Mutating a nanobody against a tetracyclin repressor-like protein

The target is the tetracyclin repressor-like C-terminal domain-containing protein from Streptomyces tubercidicus.

Target sequence: MAVALHRYAEGIITVSRRWPVDLRQVQDEAASGRLRRLIEQLDAFMTRAVREGAVRPGLPDGWARSLLVHLTHIASHEMPELTPAQGADMVAQSLFTGVAPT

Starting nanobody, numbered sequentially along the chain: QVQLQESGGGLVQAGGSLRLSCAASEHTSSILEVGWFRQAPGKEREFVAAIKWSSGTTYYADSVKGRFTISRDNAKRTQYLQMSSLKPEDTAVYYCAALIRSSYSGYVYPHVYWGQGTQVTVSS

The two are predicted to dock like this:
Amino acid sequence: MAVALHRYAEGIITVSRRWPVDLRQVQDEAASGRLRRLIEQLDAFMTRAVREGAVRPGLPDGWARSLLVHLTHIASHEMPELTPAQGADMVAQSLFTGVAPT
Amino acid sequence: QVQLQESGGGLVQAGGSLRLSCAASEHTSSILEVGWFRQAPGKEREFVAAIKWSSGTTYYADSVKGRFTISRDNAKRTQYLQMSSLKPEDTAVYYCAALIRSSYSGYVYPHVYWGQGTQVTVSS
Repeated sequence: MAVALHRYAEGIITVSRRWPVDLRQVQDEAASGRLRRLIEQLDAFMTRAVREGAVRPGLPDGWARSLLVHLTHIASHEMPELTPAQGADMVAQSLFTGVAPT
Repeated sequence: QVQLQESGGGLVQAGGSLRLSCAASEHTSSILEVGWFRQAPGKEREFVAAIKWSSGTTYYADSVKGRFTISRDNAKRTQYLQMSSLKPEDTAVYYCAALIRSSYSGYVYPHVYWGQGTQVTVSS
């Protein structure tokens, strides 16, 4: 697992959990820009990973990227008991190792 | 990218009225909510009013309820803030804002765009 993946995922989870669903809740003018940049960094990481063969062959186009998007959503919004760092751990472990016992 | 352009600010006497406008340059099909904030010198920016783009549901800060009315015109991609019964404490720079559903490479997330601001000055 790349340290960069964990850092970007943790950042996305942190900002996403606090990002308002309506204008009345907007407190941090810069948060939209930070979230967008973290998403760009995570996307660039996955693009390199696919290009360099870190993702096994034979998967449907975009499968690994889509999985990462949905795992990050789960950690951000469906598992509030996890800290952002713990959520990033779960995202990385699920993506690279899966959920089956070793 | 979305750009927001405010207009309609100026100097007005207490008790007077002004109408602010804010036009979005593009991507109006992705707009979730539009609204206004204001910032007086030495104070933090505060929420004024918002309208949900699809439903038309409106929200107002307590300090402006009954005096201000927000509306939108989908065809012109424009929102309006009608300000009436203006008071000196309404003096501020008014910023329009839009909450827009954005996407980047499969990630769908809300993004807030801000205008540059328009000055409203209410003299006593």

Nothing here has been measured: all structures and effects on binding are computed predictions.

1. G35Y/A97Y sharply reduces predicted binding, so the starting nanobody remains the baseline. Binder Gly35 in CDR1 only grazes target Leu23, while Ala97 in CDR3 rests against it. With tyrosines at both positions, the nanobody cannot be placed reliably. There is probably too little room for the rings, though either mutation could be responsible.

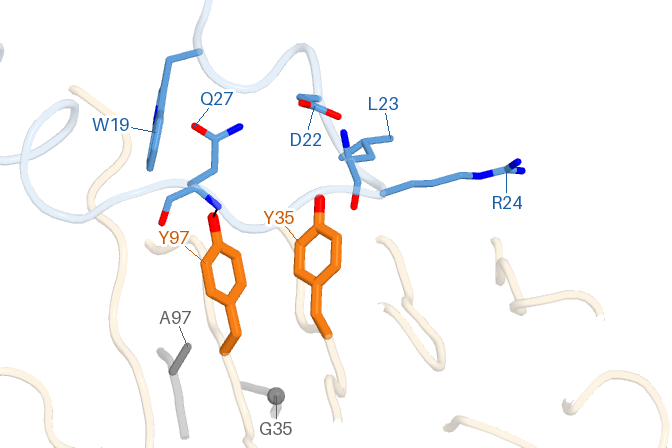
G35Y/A97Y near target Trp19, Asp22 and Leu23, with old side chains in gray, new ones in orange and target residues in blue. Here and below, any dashes link polar atoms that lie close in one sampled model; some don't hold up in repeat predictions, and the text doesn't count them.

2. E33R gives a large predicted loss and is dropped. Binder Glu33 lies against target Asp22 and Leu23 and hydrogen-bonds to the Leu23 backbone. Arginine looks like a natural partner for the aspartate, yet no dependable complex emerges. The backbone hydrogen bond and local fit may matter more than the neighboring charge.

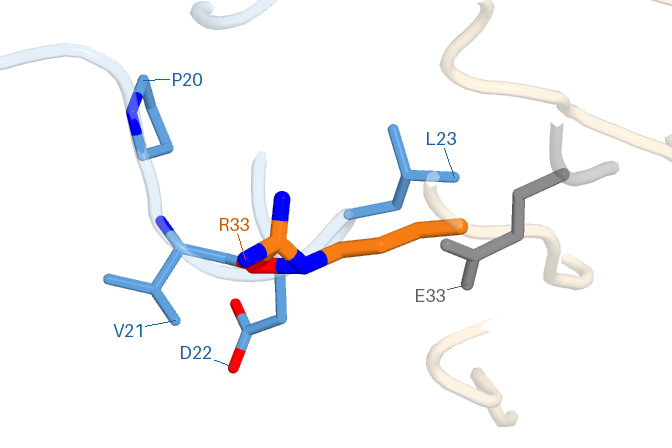
E33R beside target Pro20, Val21, Asp22 and Leu23.

3. L99F/H111W is predicted to boost binding and becomes the baseline. Binder Phe99 keeps the leucine's contacts with target Asp22 and Leu23 and extends along that loop to Pro20 and Val21. Where binder His111 meets target Ser32, tryptophan reaches Trp19, Leu35, Arg36 and Ile39. Covering more nonpolar surface plausibly helps, but this trial cannot divide the credit between the mutations.

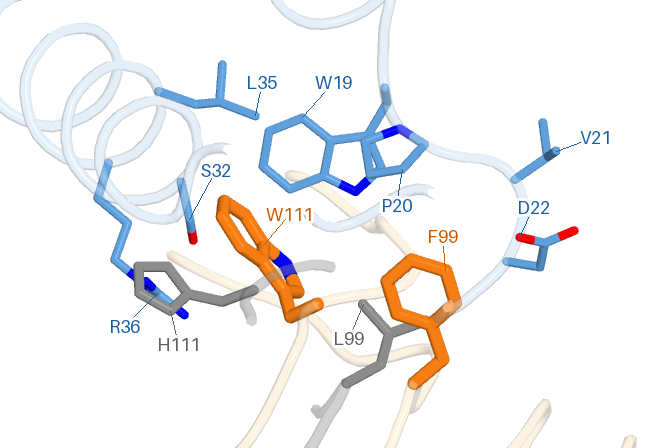
L99F/H111W with target Trp19, Pro20, Val21, Leu35 and Arg36.

4. With W111Y, predicted binding is improved again, and the mutation is carried forward. Binder Tyr111 touches target Ser32 and Arg36, giving up Trp19, Leu35 and Ile39. Meanwhile, binder Phe99 picks up target Trp19, and binder Ser102 gains a hydrogen bond to target Arg36. These adjustments may compensate, since the contacts at position 111 alone do not explain the gain.

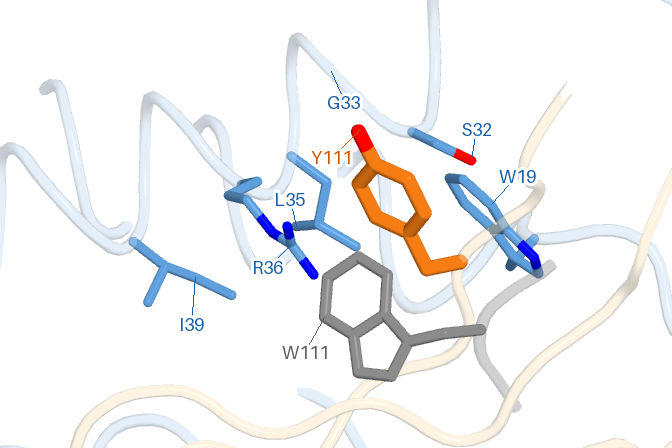
W111Y among target Trp19, Ser32, Leu35, Arg36 and Ile39.

5. E33W/Y111W greatly diminishes predicted binding, and the baseline stays. No credible bound arrangement is found for this variant. Binder Trp111 already forms a good modelled interface in trial 3, and E33W is the only difference from that design. The likely trouble is therefore replacing binder Glu33, and its hydrogen bond to target Leu23, with a bulky ring.

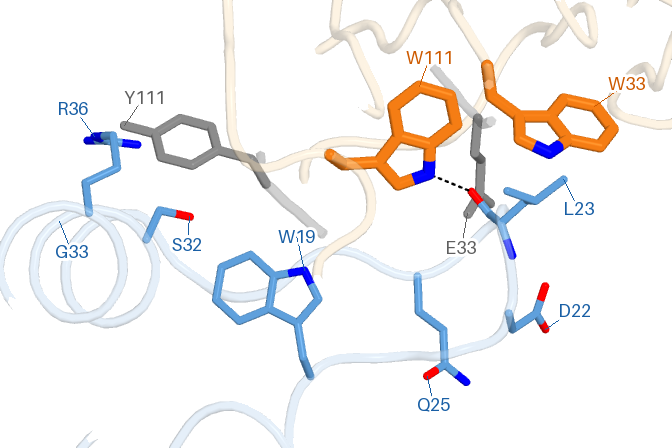
E33W/Y111W with target Trp19, Asp22, Leu23, Ser32 and Arg36.

6. E33W/S105K brings a predicted loss and is not kept. Binder Trp33 makes no consistent target contact, and binder Phe47 and Ala50 lose touch with target Leu23. Binder Lys105 replaces the serine's hydrogen bond to target Asp43 with a salt bridge and also leans on Ile39. That pairing looks favorable, but the loosening around Leu23 seems to outweigh it.

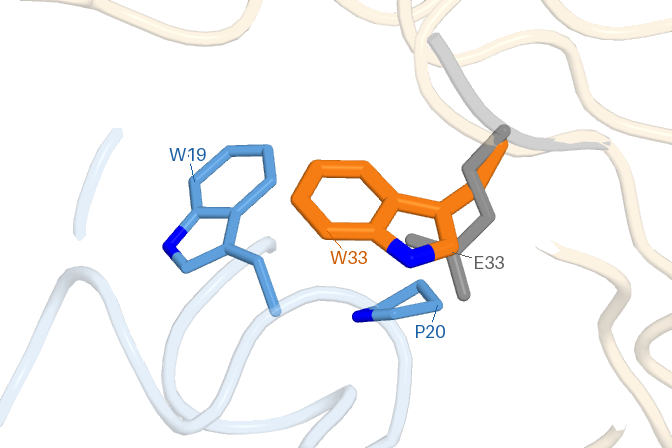
E33W near target Trp19 and Pro20, with the old binder overlaid on the new pose.

7. For S102D/Y111P, predicted binding is much reduced, leaving the baseline in place. Binder Ser102 and Tyr111 both contact target Arg36 in the baseline, but the variant's position is too uncertain to read contacts from. Aspartate could in principle pair with the arginine. Proline removes an aromatic ring and constrains the CDR3 backbone, making it the likelier, though unproven, cause.

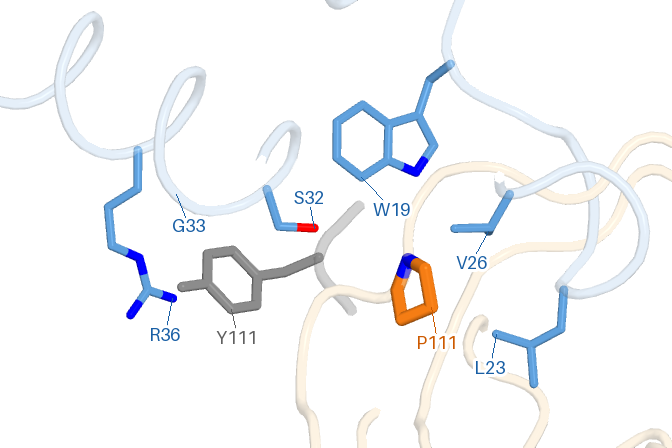
Y111P overlaid on the earlier pose, near target Trp19, Ser32 and Arg36.

8. F99L/P110G/Y111W produces a large predicted loss and is discarded. Binder Leu99 touches less of the target loop than phenylalanine, while Trp111 regains its nonpolar contacts. Binder Gly110 makes a backbone hydrogen bond to target Trp19 but lacks the proline ring that rests against it. Binder Ser102 and Tyr109 also lose their hydrogen bonds to target Arg36. A floppier CDR3 could account for this, although the glycine is not tested alone.

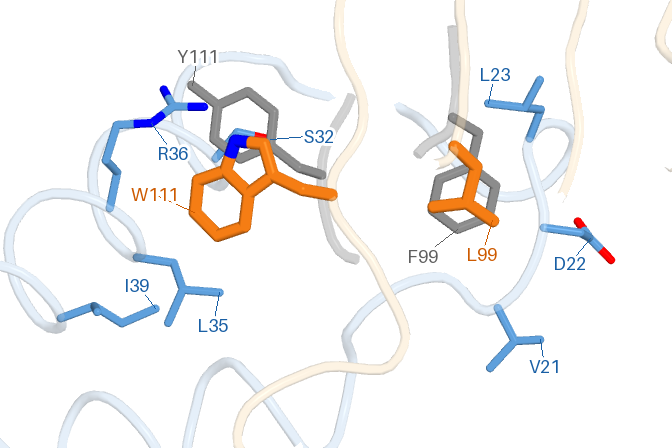
F99L and Y111W with target Val21, Leu23, Leu35, Arg36 and Ile39.

9. F99N/Y109D is predicted to diminish binding severely, so neither mutation is retained. In the baseline, binder Phe99 covers target Trp19 and Val21 through Leu23, while binder Tyr109 lies on target Leu35, Arg36 and Ile39 and hydrogen-bonds to the arginine. The variant has no well-defined binding mode. Small polar side chains presumably cover these largely hydrophobic patches poorly, even with Arg36 nearby.

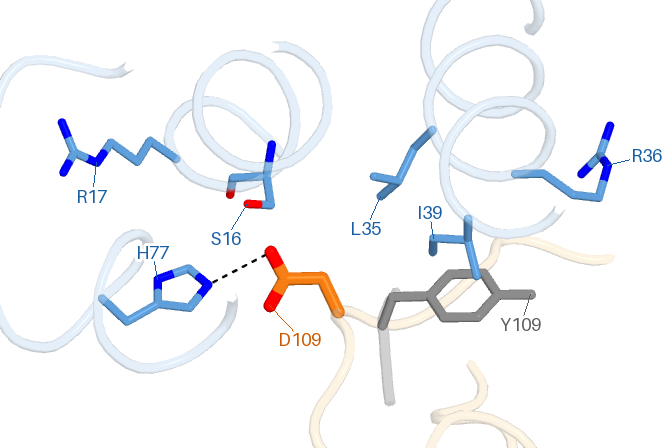
Y109D near target Ser16, Leu35, Arg36, Ile39 and His77.

10. V34A/Y111E reduces predicted binding, and the baseline holds. Binder position 34 only brushes target Leu23 as either valine or alanine. Binder Glu111 forms a salt bridge with target Arg36, but the tyrosine's packing disappears, as does the hydrogen bond from binder Ser102. The charge pair may be a poor trade for a ring, or the smaller Ala34 may weaken the support beneath CDR1.

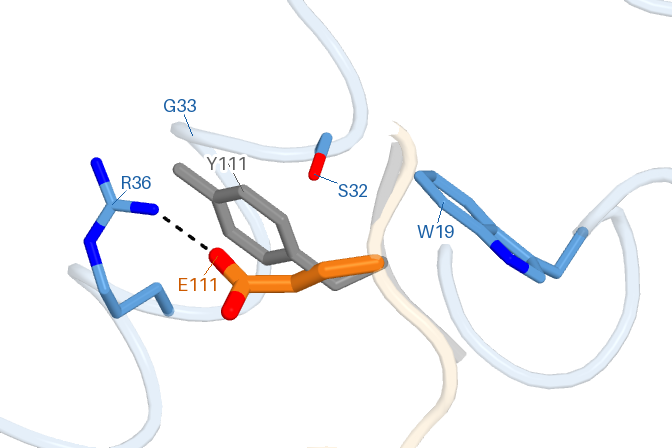
Y111E beside target Trp19, Ser32, Gly33 and Arg36.

11. S105K/Y111W yields a predicted gain and is the new baseline. Binder Lys105 lies along target Ile39 and Glu40 and forms a salt bridge with Asp43, where serine offers only a hydrogen bond. Binder Trp111 again spans target Trp19, Leu35, Arg36 and Ile39. This design also outperforms that of trial 3 and differs from it only by S105K, which points to the lysine. Its long, positively charged side chain appears well suited to this acidic stretch of helix.

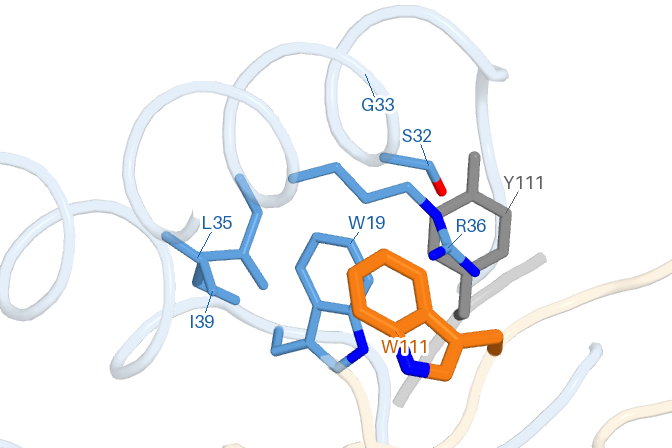
Y111W among target Trp19, Ser32, Leu35, Arg36 and Ile39.

12. Predicted binding falls steeply with Y59Q/F99K/K105S, which is set aside. No trustworthy complex is modelled. The mutations remove the binder's Tyr59 ring from target Arg24, put a charge at position 99 against a mostly nonpolar target loop, and give up the salt bridge to target Asp43. Earlier baselines tolerate Ser105, so that reversion alone is unlikely to explain the result.

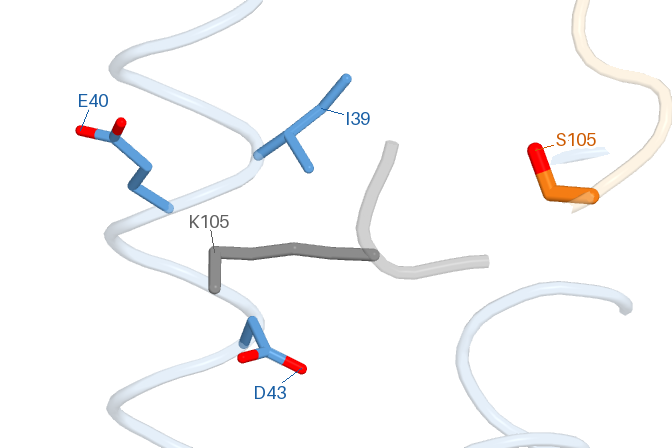
K105S overlaid on the earlier pose, beside target Ile39, Glu40 and Asp43.

13. E33T/F99S leads to a large predicted loss, and the baseline is unchanged. Binder Glu33 and Phe99 both hold target Asp22 and Leu23, with the phenylalanine also covering Pro20 and Val21. The variant finds no convincing position on the target. Threonine and serine are probably too short to maintain that grip, though their separate effects are unknown.

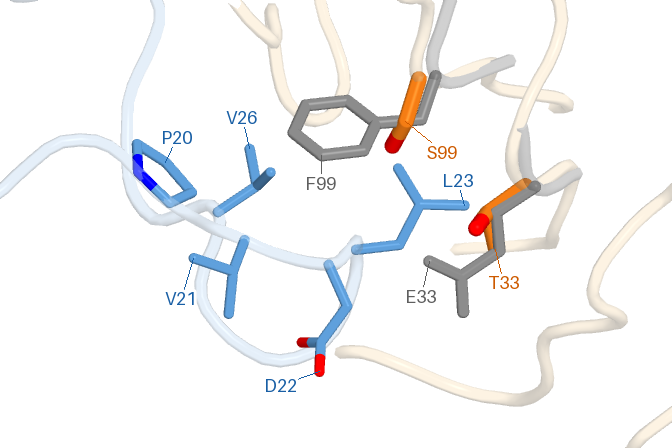
E33T/F99S overlaid on the earlier pose, with target Pro20 through Leu23 and Val26.

14. Y59Q/F99L/Y104I improves predicted binding, and all three mutations are carried forward. Each touches less of the target than before. Binder Gln59 only skims target Arg24, Leu99 keeps target Asp22 and Leu23 but loses Pro20 and Val21, and Ile104 keeps target Arg36 but loses Ile39 and Glu40. Elsewhere, binder Tyr109 gains a hydrogen bond to target His77. CDR3 may be seated better, but the contacts do not clearly explain the gain.

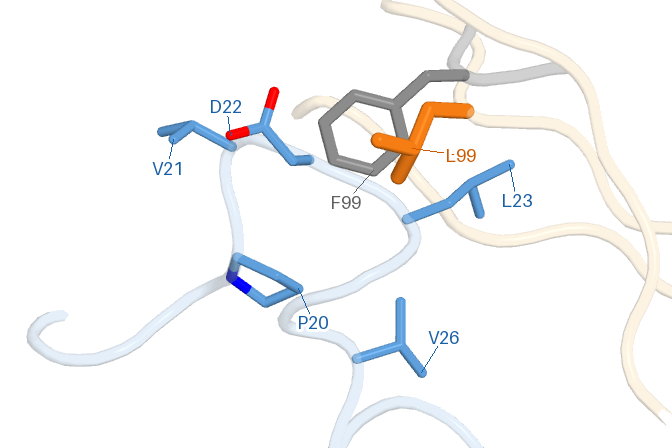
F99L beside target Pro20, Val21, Asp22 and Leu23.

15. Y107L/Y109G is predicted to diminish binding greatly and is rejected. In the baseline, binder Tyr107 sits against target Ile39, Val69 and Thr72, while binder Tyr109 contacts target Ser16, Trp19 and Leu35 and bonds to His77. Without these rings, the modelled complex is unreliable. Leucine preserves some hydrophobic character, but glycine offers no side chain and may also loosen the loop.

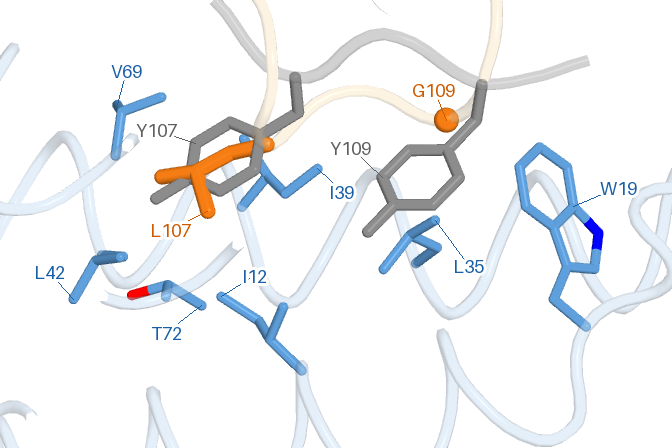
Y107L/Y109G with target Trp19, Leu35, Ile39, Val69 and Thr72.

16. Y107R/Y109N leaves predicted binding strongly reduced, so the baseline stands. Again, the nanobody has no clear placement. Binder Arg107 would bring a charge toward target Ile39 and Val69, and binder Asn109 is probably too short to cover target Leu35 while reaching His77. Together with trial 15, this suggests that at least one of the tyrosines is important.

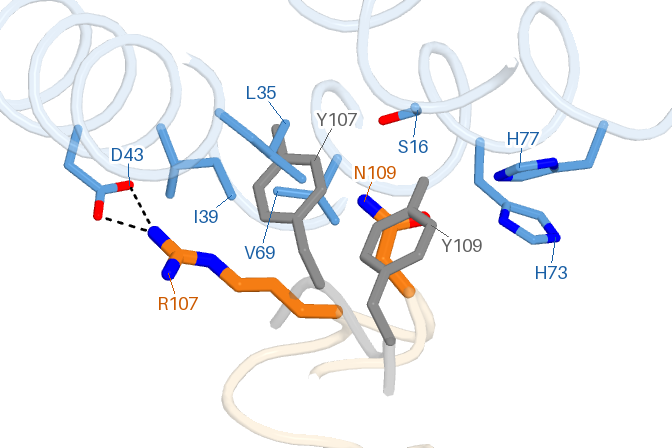
Y107R/Y109N with target Leu35, Ile39, Asp43, Val69 and His77.

The best design is the one from trial 14. It carries Y59Q/Y104I/S105K/H111W relative to the start, with a confidently modelled interface and greatly improved predicted binding.

Final sequence: QVQLQESGGGLVQAGGSLRLSCAASEHTSSILEVGWFRQAPGKEREFVAAIKWSSGTTQYADSVKGRFTISRDNAKRTQYLQMSSLKPEDTAVYYCAALIRSSIKGYVYPWVYWGQGTQVTVSS

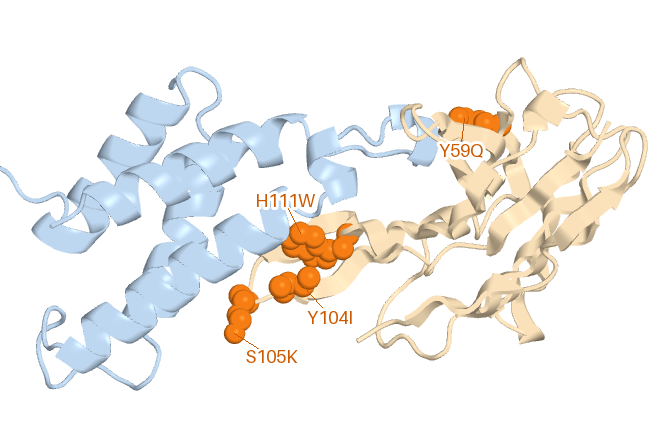
The final complex, with the target in pale blue, the binder in pale orange and side chains that differ from the start as orange spheres.

The predictions favor a binder that grips both the target loop around Leu23 and the neighboring helices. At the loop, they favor binder Glu33 for its backbone hydrogen bond, despite the like charge of target Asp22. Binder Phe37, Phe47, Ala50 and Ala97 surround target Leu23, helped by a hydrophobic residue at 99, where leucine and phenylalanine both appear in improved designs.

On the helices, the favored CDR3 has Tyr107 and Tyr109 against largely nonpolar surface, Pro110 against target Trp19, and tryptophan or tyrosine at 111 beside target Arg36. Binder Lys105 supplies a positive partner for target Asp43. Binder positions 59 and 104 can do without their rings.

The predictions disfavor replacing binder Glu33, crowding 35 and 97 with rings, putting polar or charged residues at 99, and removing the tyrosines at 107 and 109. Glycine at 110 and proline or glutamate at 111 are also best avoided. Apart from the Glu33 result, these warnings rest on combined mutations, so they are less certain for any single position.